# Designing a minibinder against a nuclear transport factor 2 family protein

The starting design was an 84-residue minibinder that met its target, a nuclear transport factor 2 family protein from Balneolaceae, through two helices and the loop between them. Every structure and binding outcome described here was computed, not measured.

Target sequence: MKKYLPLILILTIPVSLFAQSDQEEKEILTELIHEFLEGASYNDATTHDRFWAEDLIYTGSNGNRIFKSDIMAGVNQNPDRSVEPETRYSAEEIQIMIFGETAVVAFRLVAEFTDPNEADLNFYNTGTFVKRDGEWRAVAWQATSIPNENE

Starting binder sequence: SEYKEIIDKADKAIKKGKKISKEIVASMGFGVDQKKFFAARRASNALKVEYKELKKKGEPSKEELLEVAKKLIAAVKEMEAVSQ

The two are predicted to dock like this:
């Protein structure tokens, strides 16, 4: 019985190279999250169209089920980014798990208002991403309220 | 009393308006006309501030407080309608 011959092909990829490939994908997804939230602050149609998969299932913090067509119905086709947005979105505490061409991204969404008398709002978000044709897009999303936060 | 009923409705409207506002912001304005929503939200918030300030003063503002309470209730109803 040849005990190790079938495993030689599996071992041609060093563990360090595989781990570095995952780290590169984490960096891509991190930048994608930041770019998305900047564009989403302006309700930018191109930003939303790039980010969401056509088969997206979005679940809002109120339990509403939302699809990509619902998002795209409300976007701004020609945002003026020189005008301060009502709400500026950003991500903190980004955590990413890579499972081949599927990824899970969790982060704390921060909504900052132009009105200085309004406190920031915070929500936990988890998104599932799939890489198709070399491009990551969100296929599932959950926005969740944080207990005793946003008073 | 009718006075107390309206004040109770205004207090409930503040909680409802906060919930609606948080839910829409949590979804980054998906599914609503964002311009109309944020305009209604600003109007509701301004009335909420005025209502709370009058409530701190108390007694000599009963008629004033009632008027602002009715406006606040209506503003939250408008924000809710825009959010659907």
């Amino acid at each position: 019985m040849k005990k190790y011959l079938p495993l030689i092909l599996i071992l041609t990829i060093p563990v360090s190279l595989f781990a570095q490939s995952d780290q590169e994908e984490k960096e891509i997804l991190t930048e994608l999250i930041h770019e998305f939230l900047e564009g989403a602050s302006y309700n930018d149609a191109t930003t939303h169209d790039r980010f969401w998969a056509e088969d997206l299932i979005y679940t809002g913090s109120n339990g509403n089920r939302i699809f990509k067509s619902d998002i795209m119905a409300g976007v701004n086709q020609n945002p003026d980014r020189s005008v301060e947005p009502e709400t500026r979105y950003s991500a903190e505490e980004i955590q990413i798990m890579i499972f081949g061409e599927t990824a899970v991204v969790a982060f704390r969404l921060v909504a900052e208002f132009t009105d200085p008398n309004e406190a920031d709002l915070n929500f936990y978000n988890t998104g599932t991403f799939v890489k198709r044709d070399g491009e990551w897009r969100a296929v599932a999303w959950q926005a969740t309220s944080i207990p005793n936060e946003n008073e | 009393s009718e006075y107390k009923e309206i004040i109770d409705k205004a207090d409930k409207a503040i909680k409802k308006g906060k919930k609606i506002s948080k839910e829409i912001v949590a979804s980054m304005g998906f599914g609503v006309d964002q311009k109309k929503f944020f305009a209604a939200r600003r109007a509701s918030n301004a009335l909420k501030v005025e209502y709370k300030e009058l409530k701190k003063k108390g007694e000599p503002s009963k008629e004033e407080l009632l008027e602002v309470a009715k406006k606040l209730i209506a503003a939250v109803k408008e924000m809710e309608a825009v959010s659907q």

In the binder's loop, Met28 lay against target Phe36 and Tyr89, and Phe30 against target His48, Trp52, Tyr58 and Ile71. On helix 1, Val25 met target Phe113, Leu121 and Phe123. Helix 2 made more polar contacts, including salt bridges from Arg41 to target Glu118 and from Arg42 to target Glu86. All substitutions below were made in the binder, each on the current lead, meaning the best design up to that point.

## Round 1: Lys18 to Arg

Changing Lys18 to Arg on helix 1 left predicted binding essentially unchanged. The lysine had hydrogen-bonded to the backbone of target Glu151, while the arginine simply rested against that residue, keeping the positive charge. The starting design remained the current lead.

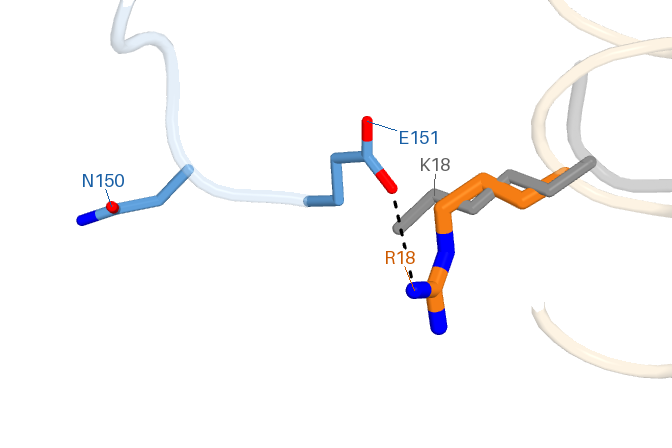
Lys18 to Arg near target Asn150 and Glu151, with the old side chain in gray, the new one in orange and target residues in blue. Dashes in these pictures mark polar contacts in a single prediction; the text follows the consensus of the predictions, so the two can differ.

## Round 2: Arg41 to His

Arg41 to His, on helix 2, was neither favored nor disfavored by the calculation. Histidine still touched target Phe113 and Glu118 but lacked the salt bridge. Binder Lys48 formed its own bridge to target Glu118, which may have compensated. The substitution was not kept.

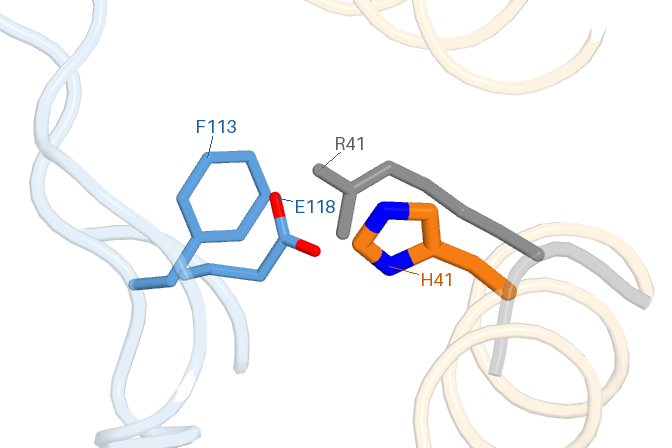
Arg41 to His beside target Phe113 and Glu118.

## Round 3: Lys18 to Glu and Met28 to Phe

Together, Lys18 to Glu on helix 1 and Met28 to Phe in the loop improved predicted binding. Glu18 made no lasting contact with the target. Phe28 retained methionine's contacts with target Phe36 and Tyr89 and reached Leu37 and Leu109 as well, while binder Val25 gained a backbone hydrogen bond to target Tyr89.

The ring plausibly filled this hydrophobic pocket more completely, though this round alone could not separate the substitutions. Both were carried forward in the new lead.

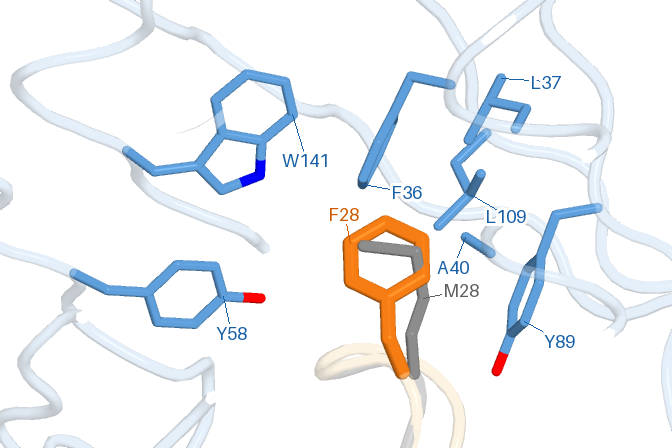
Met28 to Phe among target Phe36, Leu37, Tyr89 and Leu109.

## Round 4: Ser27 to Phe

Ser27 to Phe, at the end of helix 1, was predicted to weaken binding greatly. Serine had sat against target Tyr58, and phenylalanine extended to target Gly60, Asn62 and Asn64 too. A bulky nonpolar ring may have crowded this largely polar stretch, so touching more of it brought no benefit. Ser27 stayed.

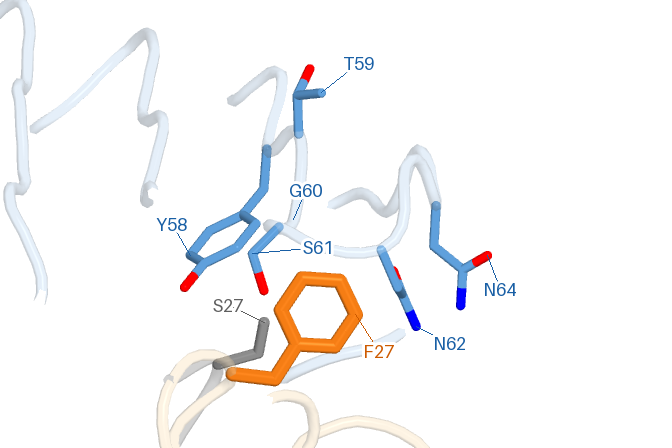
Ser27 to Phe beside target Tyr58, Gly60, Asn62 and Asn64.

## Round 5: Val25 to Leu and Ala26 to Phe

Combining Val25 to Leu with Ala26 to Phe on helix 1 gave a poorer predicted binder. Leu25 kept the backbone hydrogen bond to target Tyr89 and the contact with Phe113, but traded target Leu121 and Phe123 for Thr87. Phe26 reached beyond target Phe123 to Ser61, Thr144 and Ser145. The larger pair may have disturbed a close hydrophobic fit, and neither was retained.

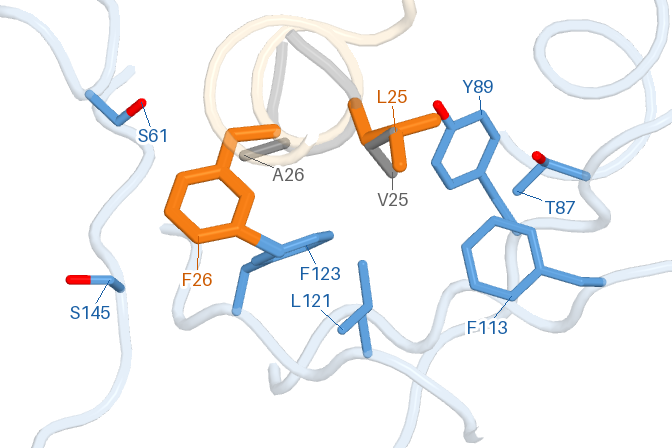
Val25 to Leu and Ala26 to Phe among target Tyr89, Phe113, Leu121 and Phe123.

## Round 6: Ser27 to Val and Phe28 to Val

With Ser27 to Val and Phe28 to Val, predicted binding was sharply reduced. Val27 lay against target Gly60 as well as Tyr58. Val28 reached only target Tyr89, giving up Phe36, Leu37 and Leu109. An underfilled pocket was a likely cause, although branching at position 27 could also have contributed. The current lead stood.

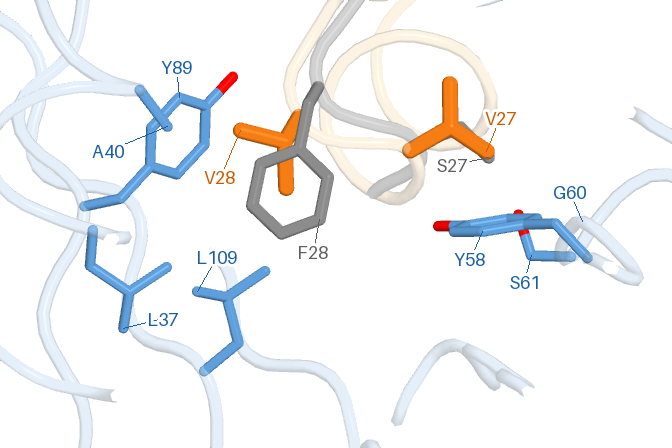
Ser27 to Val and Phe28 to Val near target Leu37, Tyr58, Gly60, Tyr89 and Leu109.

## Round 7: Glu23 to Thr and Phe28 to Ile

Glu23 to Thr on helix 1, paired with Phe28 to Ile, was strongly disfavored by the calculation. Position 23 still touched target Asn62. Ile28 stayed in the pocket but exchanged target Leu37 for Ala40, and binder Val25 lost its backbone hydrogen bond to target Tyr89. Shape may therefore have mattered as well as hydrophobicity, though the threonine's effect was not isolated. Both were dropped.

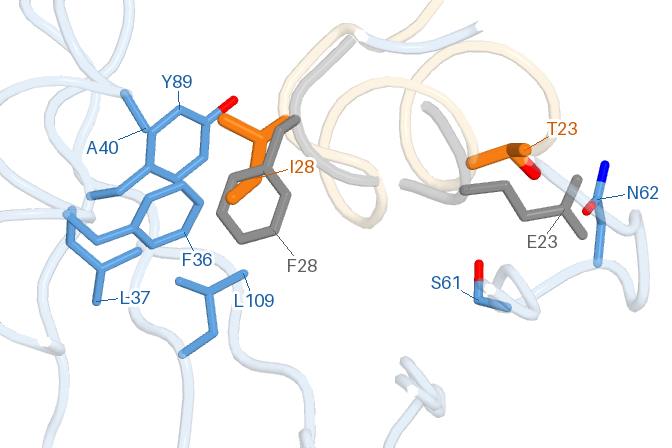
Glu23 to Thr and Phe28 to Ile near target Leu37, Ala40, Asn62 and Tyr89.

## Round 8: Ala26 to Glu

Ala26 to Glu made no appreciable difference to predicted binding. Alanine had touched only target Phe123, whereas glutamate added hydrogen bonds to target Tyr58 and Ser61 and contact with Ala143. The cost of stripping water from a carboxylate may have canceled those gains. The current lead kept Ala26.

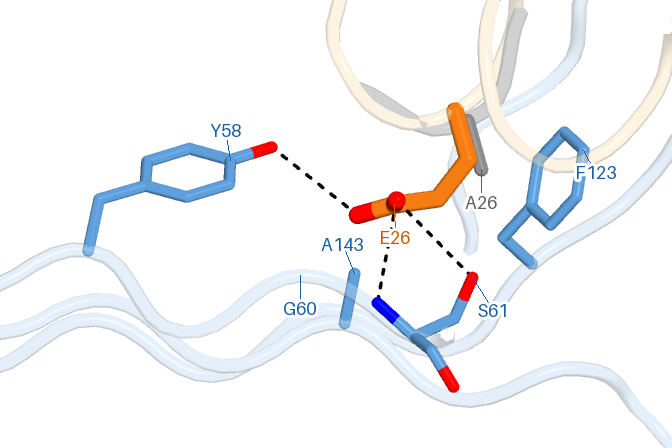
Ala26 to Glu among target Tyr58, Ser61, Phe123 and Ala143.

## Round 9: Lys22 to His

After Lys22 to His on helix 1, predicted binding was about the same. Histidine stayed against target Leu121 and Asn150 and added Phe123, but lost lysine's hydrogen bond to the backbone of target Asn150. This looked like an even trade, and it was not adopted.

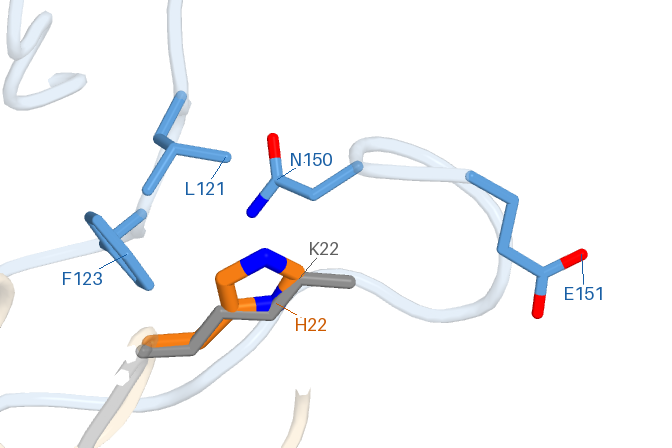
Lys22 to His beside target Leu121, Phe123 and Asn150.

## Round 10: Phe38 to Asn

Phe38 to Asn, on helix 2, was predicted to strengthen binding. Both side chains lay against target Glu86, but new contacts appeared farther along the helix. Binder Arg42 touched target Asp115, binder Asn45 hydrogen-bonded to that same aspartate, and binder Val49 met target Asn117.

A small amide probably suited the acidic neighbor better than a phenyl ring did, and may have let the helix settle against the target's loops. This design became the current lead.

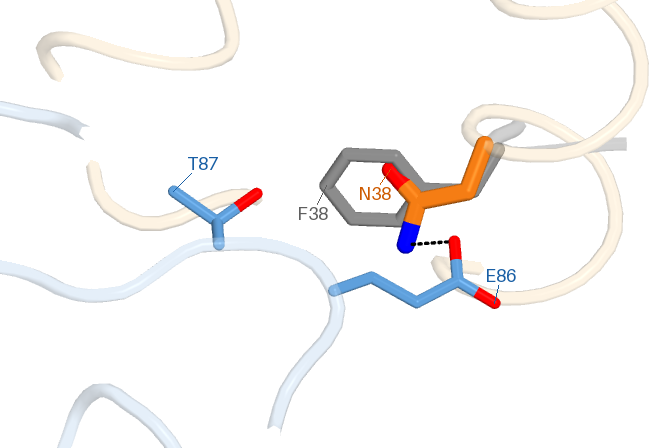
Phe38 to Asn beside target Glu86 and Thr87.

## Round 11: Phe28 to Met

Returning Phe28 to Met reduced predicted binding. Methionine held on to target Phe36 and Tyr89 but not Leu37 or Leu109. Binder Val25 also lost its backbone hydrogen bond to target Tyr89, and binder Phe30 its contact with target Ile66. This single substitution isolated the ring's value and supported it as the source of the gain in round 3. Phe28 was kept.

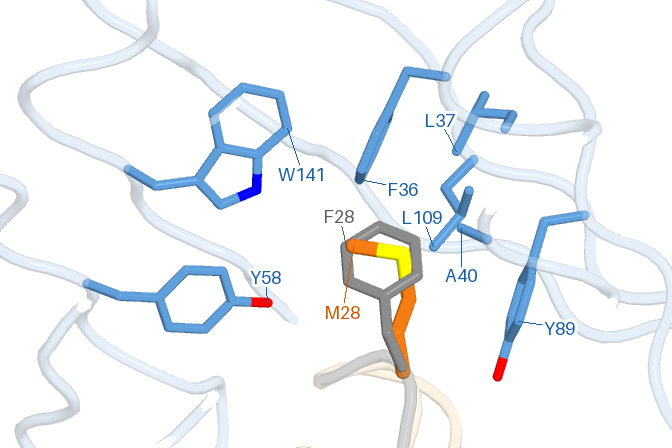
Phe28 to Met among target Phe36, Leu37, Tyr89 and Leu109.

## Round 12: Glu18 to Arg and Val49 to Ala

Glu18 to Arg on helix 1 and Val49 to Ala on helix 2 produced a comparable predicted binder. Where Glu18 had lacked a steady partner, arginine grazed target Asn150 and Glu151. Alanine kept only a trace of valine's contact with target Asn117. Both positions appeared peripheral, and the current lead did not change.

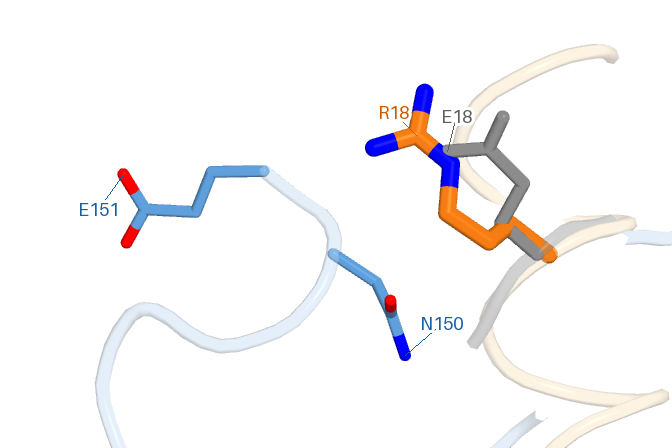
Glu18 to Arg near target Asn150 and Glu151.

## Round 13: Phe30 to Val

The loop substitution Phe30 to Val was disfavored by the calculation. Valine still reached target Ile66 and Ile71, but no longer His48, Trp52 or Tyr58. Binder Lys22 and Arg42 also lost contact with target Phe123 and Asp115, respectively. The short side chain apparently could not span this aromatic patch, so Phe30 remained.

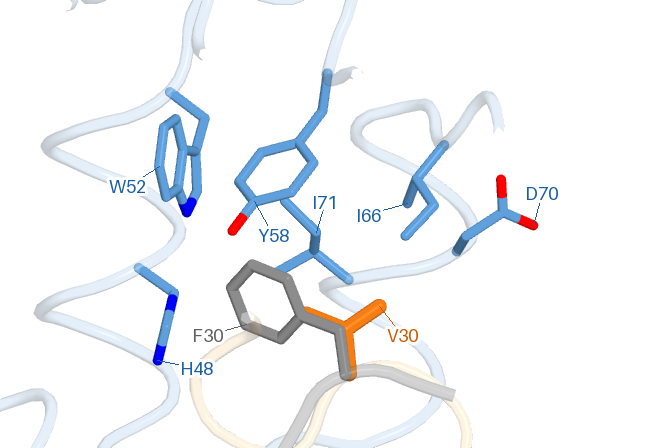
Phe30 to Val among target His48, Trp52, Tyr58, Ile66 and Ile71.

## Round 14: Arg41 to Met

Arg41 to Met left predicted binding effectively unchanged. Methionine preserved the contact with target Phe113 without the salt bridge to Glu118, and binder Asn45 picked up target Asn117. As with histidine earlier, arginine's bridge seemed dispensable. The current lead retained Arg41.

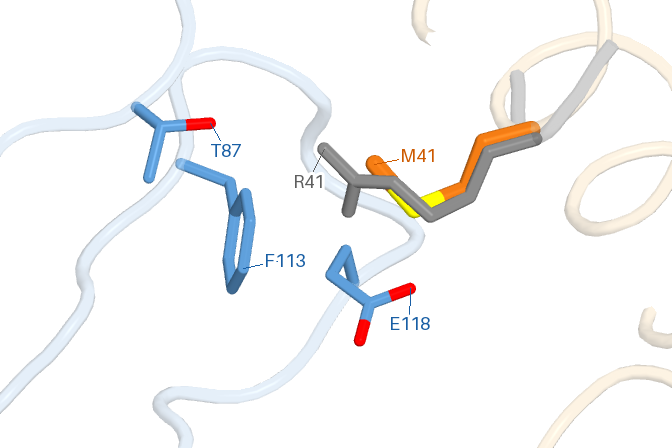
Arg41 to Met near target Thr87, Phe113 and Glu118.

## Round 15: Ser27 to Tyr and Arg41 to Asp

The design carrying Ser27 to Tyr and Arg41 to Asp was a much poorer predicted binder. Serine had only brushed target Tyr58, Gly60 and Ser61. Tyrosine pressed against target Tyr58, Gly60 and Asn62 and hydrogen-bonded to Asn62 and Asn64. Asp41 lost target Phe113 and put a negative charge near target Glu118. Crowding, repulsion or both could have been responsible, and the pair was discarded.

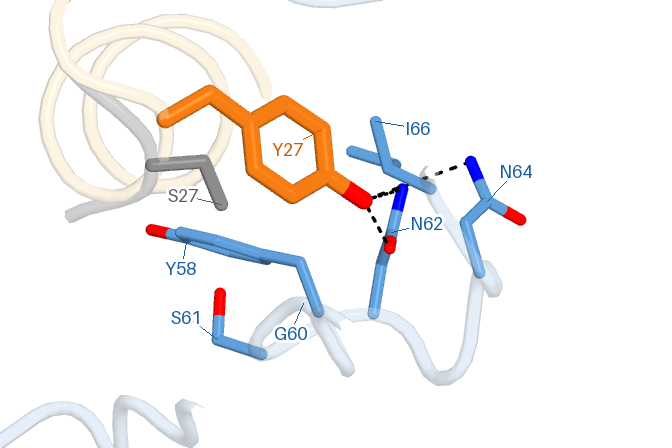
Ser27 to Tyr beside target Tyr58, Gly60, Asn62 and Asn64.

## Round 16: Lys22 to Glu and Lys48 to Arg

Lys22 to Glu on helix 1, with Lys48 to Arg on helix 2, was neutral in the calculation. Glu22 lay against target Leu121 and Phe123 just as lysine had, suggesting that charge mattered little there. Position 48, previously without a steady contact, gained a hydrogen bond to the backbone of target Asn117. Neither substitution was carried forward.

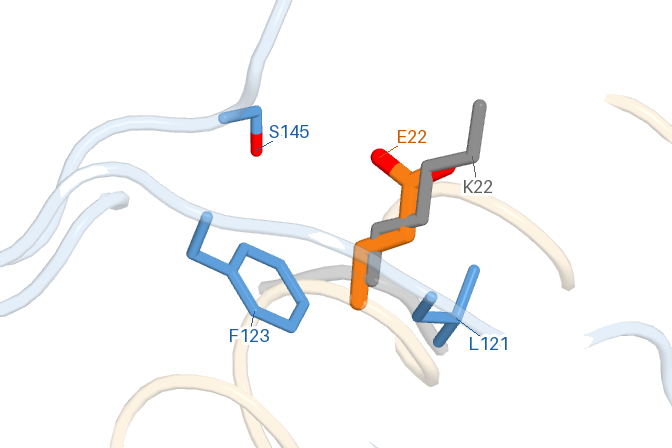
Lys22 to Glu near target Leu121, Phe123 and Ser145.

## Round 17: Glu18 to Arg

Tried alone, Glu18 to Arg did not noticeably shift predicted binding. Arginine hydrogen-bonded to the backbone of target Glu149, where glutamate had made no stable contact. A bond so near the end of the target's chain was probably worth little. Glu18 stayed.

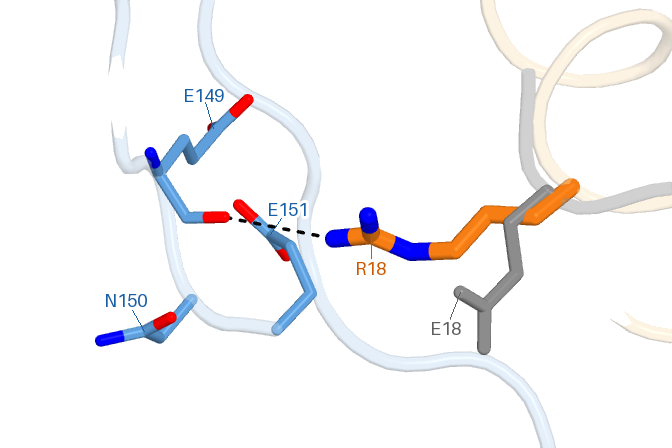
Glu18 to Arg near target Glu149, Asn150 and Glu151.

## Round 18: Ser21 to Thr and Glu23 to Asp

Ser21 to Thr and Glu23 to Asp, both on helix 1, left predicted binding about where it was. Thr21 skimmed target Phe113 in addition to Glu118, and Asp23 kept the contact with target Asn62. Helix 2 gained a salt bridge from Arg41 to target Glu86 and a contact from Asn45 to target Glu118, while its Arg42 parted from target Asp115. These conservative substitutions were not adopted.

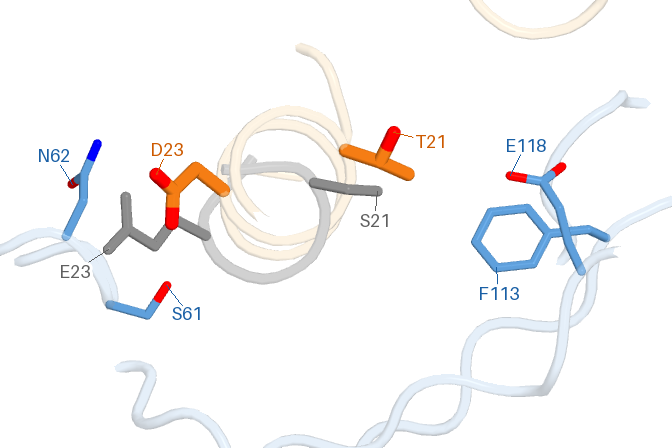
Ser21 to Thr and Glu23 to Asp near target Ser61, Asn62, Phe113 and Glu118.

## The final design and what the target wants

The best design was the lead from round 10, carrying Lys18 to Glu, Met28 to Phe and Phe38 to Asn. It was a far better predicted binder than the starting design, and its interface was modelled with confidence.

Final binder sequence: SEYKEIIDKADKAIKKGEKISKEIVASFGFGVDQKKFNAARRASNALKVEYKELKKKGEPSKEELLEVAKKLIAAVKEMEAVSQ

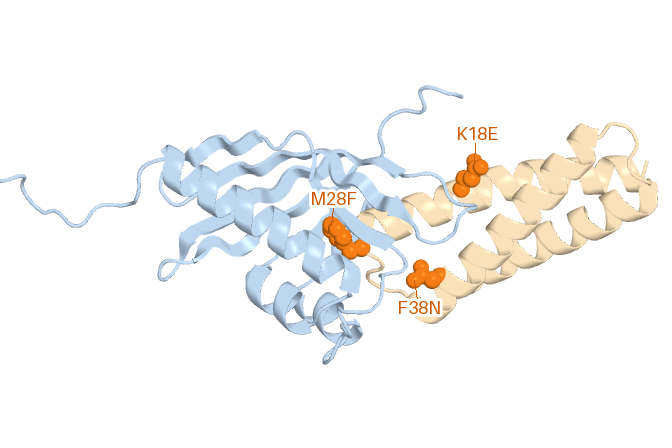
The whole final complex, with the target in pale blue, the binder in pale orange and side chains that differ from the start as orange spheres.

The predictions favored aromatic anchors in the binder's loop: Phe28 in the pocket of target Phe36, Leu37, Tyr89 and Leu109, and Phe30 against target His48, Trp52, Tyr58, Ile66 and Ile71. Next to these, they favored a compact hydrophobic Val25 and a small Ser27. On helix 2, polar Asn38 was preferred to phenylalanine beside target Glu86, with binder Arg42 and Asn45 engaging the target's acidic loops. Binder positions 18 and 22 tolerated either charge, and position 41 accepted the side chains that kept contact with target Phe113.

The calculations argued against replacing either loop ring with an aliphatic side chain, and against enlarging positions 25 and 26 together. Every design with a larger residue at position 27 was strongly disfavored, although only phenylalanine was tested alone. An acid at position 41, close to target Glu118, was suspect but never isolated. Extra hydrogen bonds did not reliably improve predicted binding, which seemed to depend more on how well each side chain fitted its site.